# Mutating a minibinder against a RelE/ParE family toxin

The target is a type II toxin-antitoxin system RelE/ParE family toxin from Paraglaciecola.

Target sequence: MVQYFTVNISEGAKQDLENIFDYIFNNSKNFSIASNFVLKLNKALVKSLSFSPTKHPIYKNKIRKFIYPQNTNYVAYFEIFDETKEVIIHIITDTKQYTRYMNLS

Starting minibinder: MDIEEWLDLAEDDDLSAEQKLALADAFVAYAKENVDEVLDFLQGSYDAYPDYPGDGDGDPYTRDDVDFLAEFNARRYKRRARRLQ

A model of the two together, with the target as the first chain:
Amino acid sequence: MVQYFTVNISEGAKQDLENIFDYIFNNSKNFSIASNFVLKLNKALVKSLSFSPTKHPIYKNKIRKFIYPQNTNYVAYFEIFDETKEVIIHIITDTKQYTRYMNLS
Amino acid sequence: MDIEEWLDLAEDDDLSAEQKLALADAFVAYAKENVDEVLDFLQGSYDAYPDYPGDGDGDPYTRDDVDFLAEFNARRYKRRARRLQ
């Protein structure tokens, strides 16, 4: 039987998505471009991490790294809670800019 | 007023914090009342930005995606408005 996980985005990761939106909007000056990017990134995170999230490599301790296949400059750091079948996304960031993922250490 | 007019207002850097808060509430209300129009708009503008892949995983947008976008933008505008005050 295939096990599905509930994917939850933390308040910090929600703010990360808003910052990504602002970055793309400031560069493109196009609301729909930024909206589409954030929507697709969110859908990819939920879809990929709800099914077999252990396929993504461990980054550090209990934290795993998701690389966004459609734009590998974007990554998410998440934790799996197997007892409750939950995934919590802690950080979503662009690897070419400063990021708060260093605070995980 | 249609979605393109709302988006033109959202791109106006001269808006005050109070105007941005009002725009956030108006966008949420518009999205809830006009789900199909928001879906059509998002699908039609999918490939506009040249630095990003054109097609993601291919799944069509749903009502849940419109709801996500509405809440996402309301949260974003409110944060921006508070930073300007």

All structures and changes in binding described here are computed, not measured.

## The central loop and helix 4

The first candidate is Y46Q+Y49E. Binder Y46, in helix 3, rests against target K40, while Y49, in the following loop, meets target S28 and I33. Relative to the starting design, the pair is predicted to be neutral for binding, and it is not kept. Neither new residue holds a steady target contact, which suggests that the tyrosines contribute little in this arrangement.

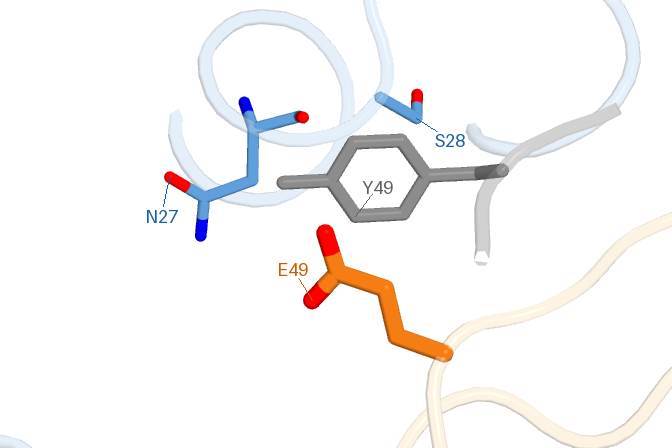
Y49E near target N27 and S28, with the old binder laid onto the new pose, the old side chain gray, the new one orange and target residues blue. These views use one predicted model apiece and draw its polar contacts as dashes; the discussion ignores those that don't recur across predictions.

F68I+L69N alters helix 4, where F68 contacts target V38, L39 and N42, and L69 contacts target S35. This variant is predicted to bind the target worse. It cannot be placed reliably on the target, so its contacts are unknown. Lost nonpolar surface is a plausible cause, though neither mutation can be singled out.

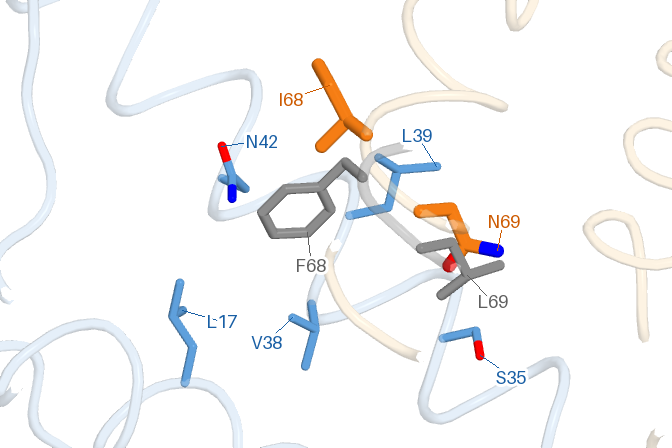
F68I+L69N beside target L17, S35, V38, L39 and N42.

## Around target F31 and S32

L7I changes a helix 1 leucine that lies against target F31. If the binder takes on L7I, its engagement with the target is expected to be enhanced, and this candidate becomes the running best. I7 still meets target F31, while binder P53 and D59 lose their contacts with target Q70 and K47, respectively. These contacts do not explain the gain.

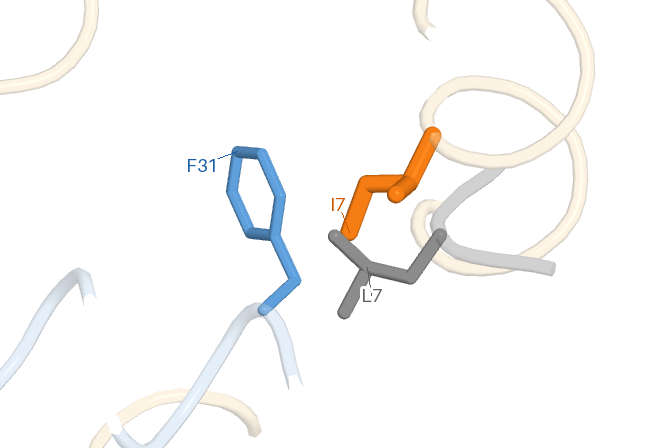
L7I beside target F31.

I7M puts a longer, unbranched side chain in place of the isoleucine touching target F31. For binding, the mutation is predicted to be harmful. M7 reaches the same ring, as leucine and isoleucine do, so the preference may reflect isoleucine's compact, beta-branched shape.

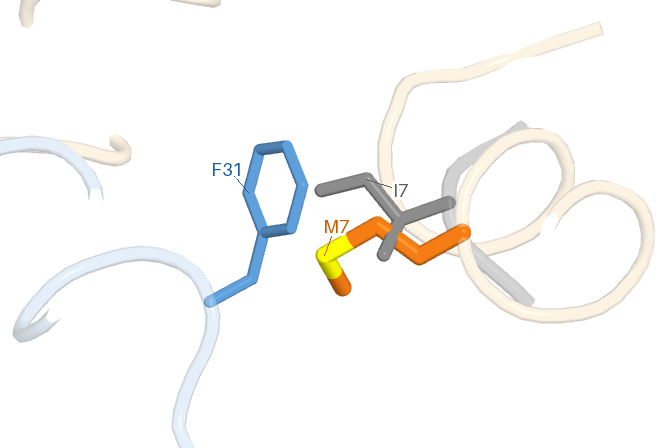
I7M beside target F31.

F41H replaces a helix 3 residue that contacts target F31 and S32 and hydrogen-bonds to the latter through its backbone. The variant is expected to leave the binder less able to bind. H41 makes a hydrogen bond to target S32 but loses the packing, suggesting that a smaller, polar ring covers this patch poorly.

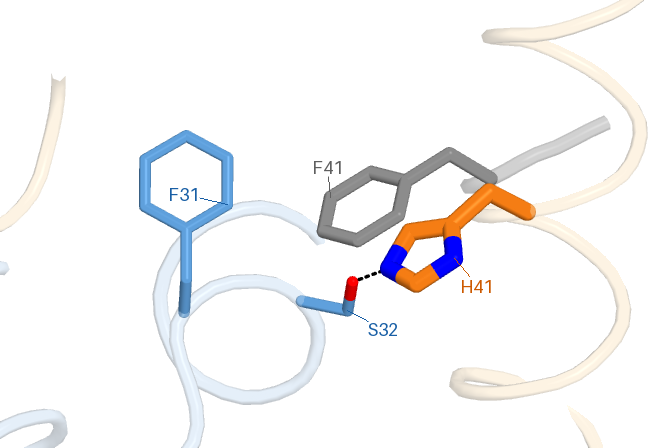
F41H beside target F31 and S32.

## The arginines of helix 4

In L42I+R79H, the original L42 touches target L39 and makes a backbone hydrogen bond to target N36. Binder R79 lies along the target's Q15 and E18, forms salt bridges with its E18 and D22, and hydrogen-bonds to its N19. With both mutations in place, predicted binding is far weaker than for the running best. I42 only grazes target N36, and H79 hydrogen-bonds to target Q15 and E18 without either salt bridge. A short, mostly neutral histidine probably suits this acidic surface poorly, but the losses at position 42 may matter too.

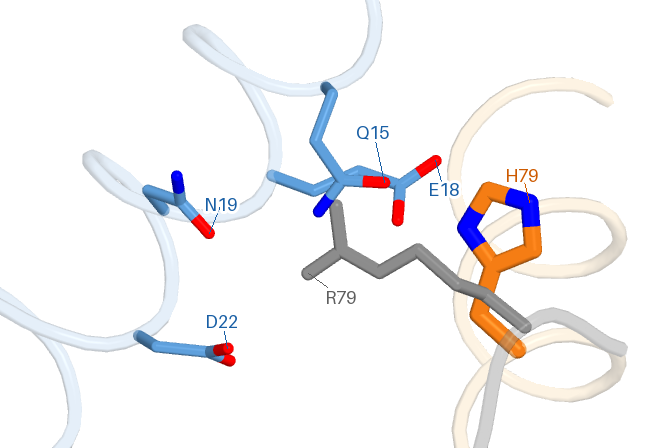
R79H among target Q15, E18, N19 and D22.

R76F+Y77W replaces an arginine that lies against target E18 and F21 and pairs with target D22, along with a tyrosine that brushes target F31. Relative to the running best, the pair is computed to be highly detrimental to binding. F76 contacts target F21 and F31 but cannot form the salt bridge, and W77 remains peripheral. Binder L42 and Y61 also lose contacts with target N36. The added aromatic surface apparently fails to offset these losses.

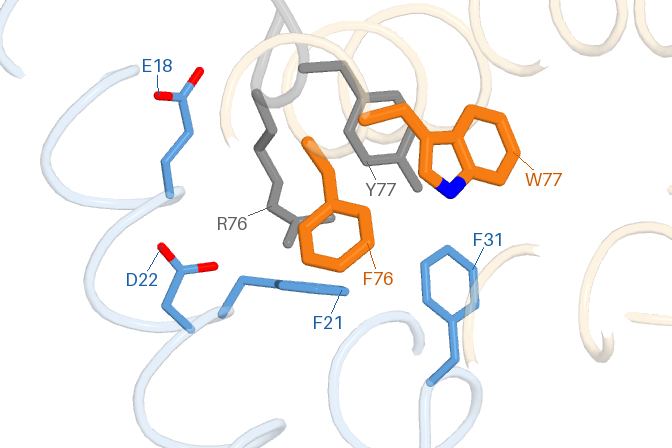
R76F+Y77W near target E18, F21, D22 and F31.

L69R+R79L exchanges the leucine touching target S35 and L39 with the arginine bridging target E18 and D22. This candidate is predicted to bind worse. The binder shifts, both new residues merely skim the target, and the salt bridges at position 79 disappear. Net charge is unchanged, which suggests that the placement of charged and nonpolar groups matters.

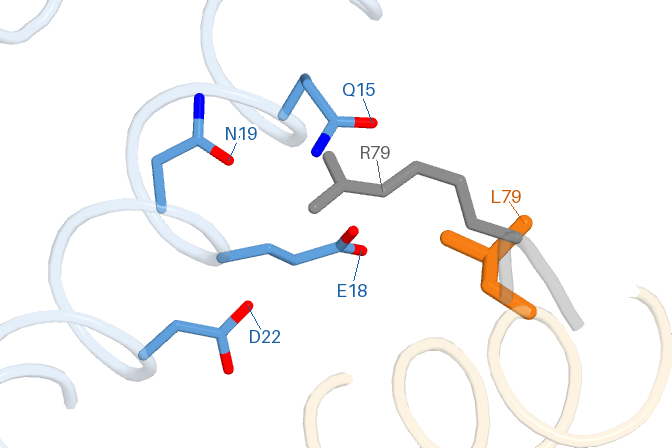
R79L near target Q15, E18, N19 and D22.

## Helix 3 and the aromatic contacts

S45G+Y49V shrinks two residues: S45, which in the running best only brushes target N30 and I33, and Y49, which meets target S28 and I33. The variant is predicted to leave the binder better able to bind, and both mutations join L7I in the running best. G45 makes a backbone hydrogen bond to target S32. V49 settles against target N36, F37 and K40, with a backbone hydrogen bond to that lysine. Binder L42 and Y46 gain backbone hydrogen bonds to target S32 and K40, respectively, and binder A48 reaches target I33. Smaller side chains may let this segment sit closer, although neither mutation is tested alone.

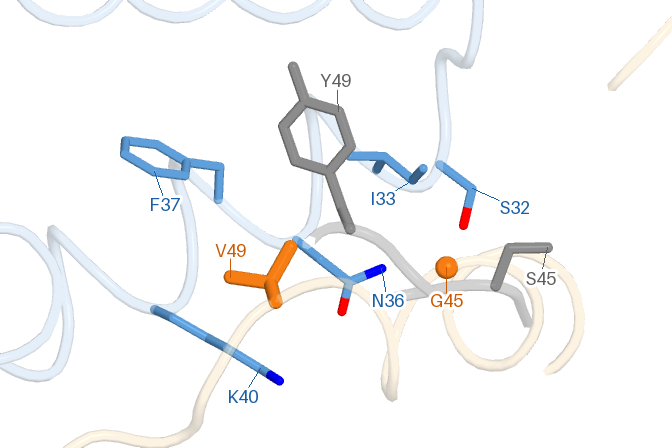
S45G+Y49V with target S32, I33, N36, F37 and K40, the old binder laid onto the new pose.

F41Y+F72W enlarges two rings, F41 beside target F31 and S32, and F72 among target L17, E18, F21 and V38. With these in place, modelled binding is weaker than for the running best. Both rings keep their partners, and Y41 adds a hydrogen bond to the backbone of target S32. Elsewhere, contacts rearrange, with binder Y52 leaving target P69 and binder N73 leaving target F31. The extra bulk may disturb the fit, but the contacts give no clear cause.

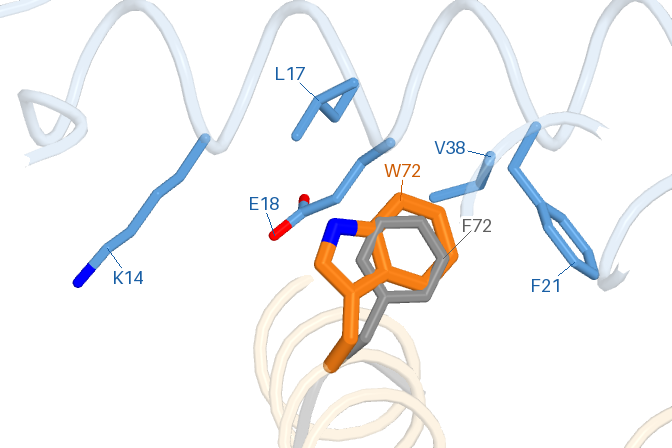
F72W among target K14, L17, E18, F21 and V38.

## The periphery and the end of helix 4

S16T adds a methyl group to a loop residue with no lasting target contact. Relative to the running best, it is expected to be beneficial for binding, and it is carried forward. T16 also lacks a steady contact, but binder E11 now meets target F31, binder Y61 meets target K43, and binder R80 forms a salt bridge with target D22. The effect is presumably indirect, perhaps through the positioning of the helices.

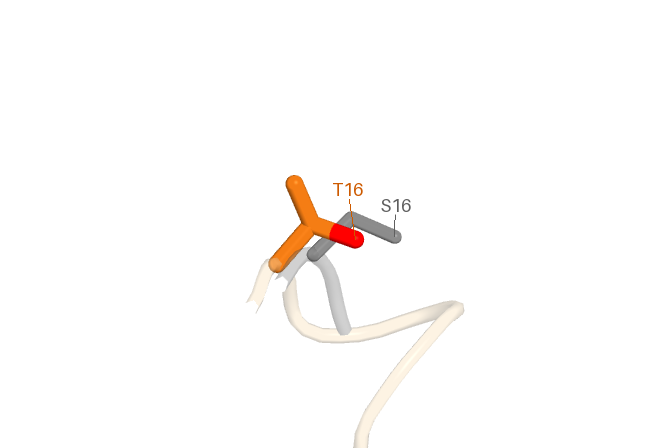
S16T, with no target residue close enough to be drawn.

R79A+R80M removes two arginines. R79 forms a salt bridge with target E18 and hydrogen-bonds to target Q15 and N19, while R80 pairs with target D22. The variant is predicted to bind far worse. No reliable bound arrangement emerges. Lost charge complementarity is a reasonable inference, since every candidate replacing R79 fares worse, although each also carries a second mutation.

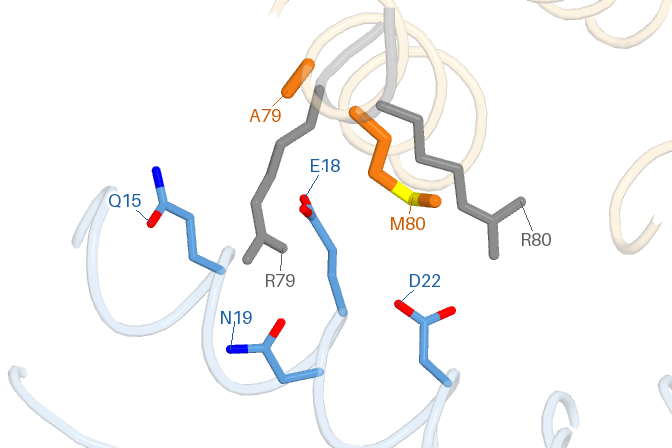
R79A+R80M laid onto the earlier design's pose, near target Q15, E18, N19 and D22.

## The junction of helix 3 and the central loop

P53L replaces a loop proline that touches target Q70. If the binder takes on P53L, its engagement is expected to be impaired. L53 instead meets target I24 and F37 and makes a backbone hydrogen bond to target N71, while binder L42 and Y46 lose their backbone hydrogen bonds to target S32 and K40. Proline's rigidity may hold the loop in a shape that supports those bonds.

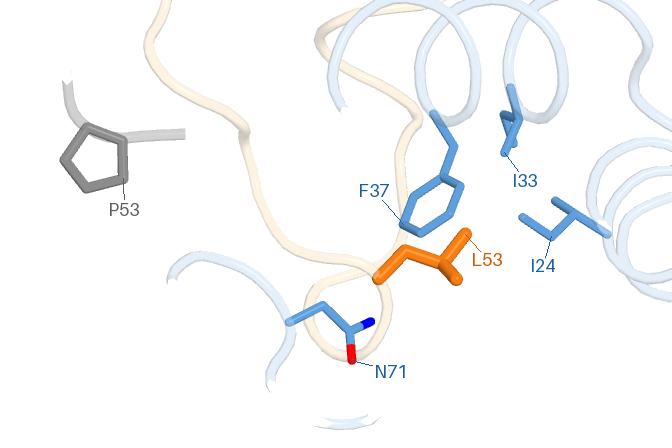
P53L near target I24, I33, F37 and N71, the old binder laid onto the new pose.

Y46Q now appears alone, at a tyrosine that both lies against target K40 and makes a backbone hydrogen bond to it. For binding, the mutation is computed to be harmful. Q46 only grazes target N36 and K40, and binder D51 loses its salt bridge with that lysine. The contrast with the neutral Y46Q+Y49E suggests that the ring matters more once S45G+Y49V has rearranged this region.

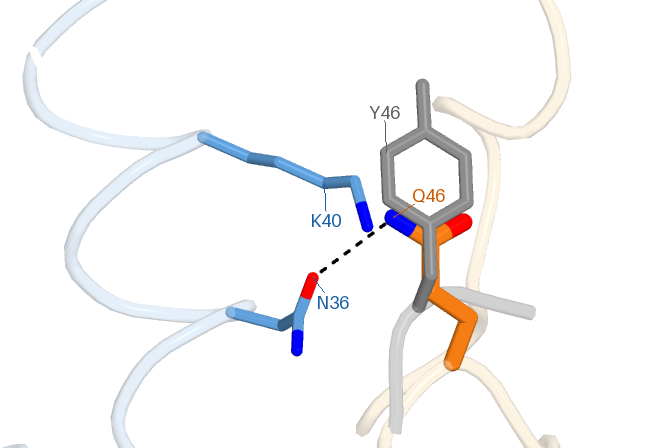
Y46Q beside target N36 and K40.

V49I adds one carbon to the valine nestled against target N36, F37 and K40. The variant is expected to leave the binder less able to bind. Of those partners, I49 retains only N36, and the backbone hydrogen bonds from binder positions 46 and 49 to target K40 are lost. The site seems to lack room for the larger side chain in this arrangement.

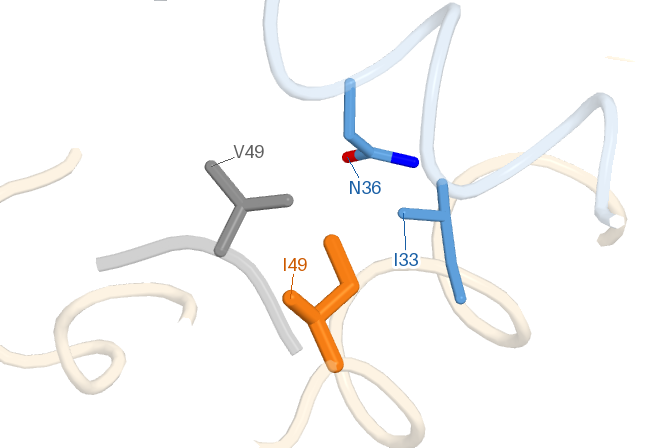
V49I near target I33 and N36, the old binder laid onto the new pose.

A48L enlarges a helix 3 alanine touching target I33. With A48L in place, predicted binding is about the same as for the running best, which stays unchanged. L48 keeps the contact, and binder V49 now also reaches target I33. The position appears to tolerate bulk without profiting from it.

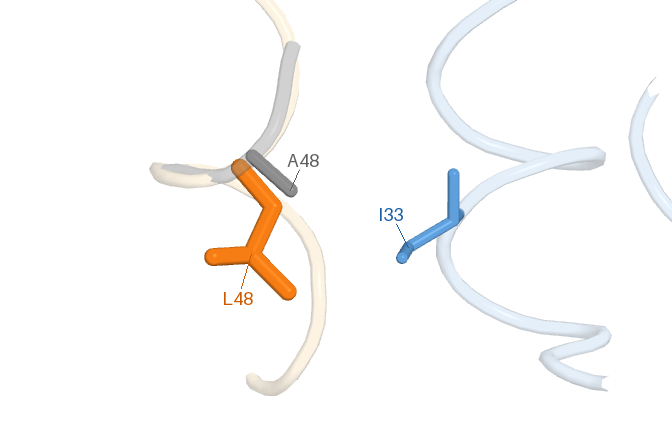
A48L beside target I33.

K20M+P53L changes a helix 2 lysine without a steady target partner and the proline beside target Q70. If the binder takes on both, its engagement is predicted to be severely impaired. M20 likewise has no steady partner, and L53 again meets target I24, F37 and N71. Helix 1 gains contacts with target F31, but binder F41 and L42 lose their backbone hydrogen bonds to target S32, and L42 also loses its bond to target N36. As with P53L alone, the new contacts seem to come at the expense of helix 3, and the part played by K20M is unclear.

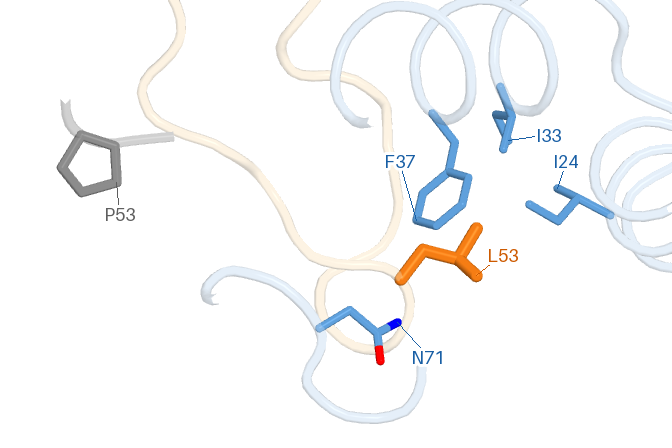
P53L in the double mutant, near target I24, I33, F37 and N71, the old binder laid onto the new pose.

## The interface as a whole

The best design overall carries L7I+S16T+S45G+Y49V and is predicted to bind far better than the start, with a confidently modelled interface.

Final sequence: MDIEEWIDLAEDDDLTAEQKLALADAFVAYAKENVDEVLDFLQGGYDAVPDYPGDGDGDPYTRDDVDFLAEFNARRYKRRARRLQ

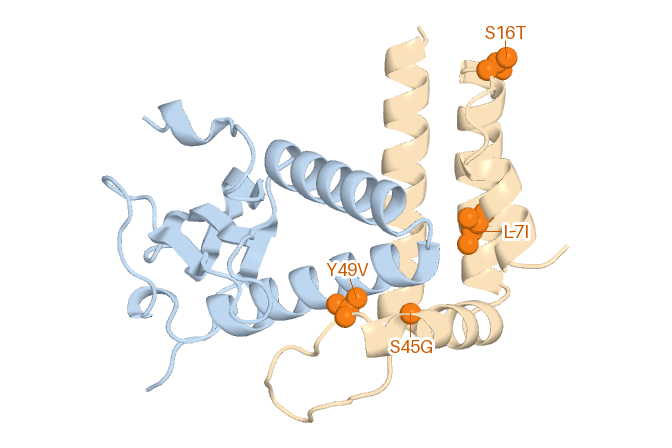
The final complex, with the target pale blue, the binder pale orange and side chains that differ from the start as orange spheres.

The predictions favor a binder whose helix 4 combines nonpolar and positively charged surfaces. Binder F68, L69 and F72 cover the patch around target L17, F21, V38 and L39, while binder R75, R76, R79 and R80 pair with the acidic strip of target E11, E18 and D22. Target F31 is best served, among the residues tried, by isoleucine at binder position 7 and phenylalanine at 41.

Along target S32, N36 and K40, the predictions favor backbone hydrogen bonds, apparently supported by the binder's small G45 and V49, aromatic Y46 and rigid P53. Threonine is preferred at binder position 16, away from the interface, and position 48 accepts alanine or leucine.

The predictions disfavor removing the arginines of helix 4, trimming its nonpolar face or enlarging the rings at 41 and 72, though these lessons rest on paired mutations. They also argue against lengthening binder V49 or replacing P53 with leucine, both of which cost helix 3 some of its backbone hydrogen bonding to the target.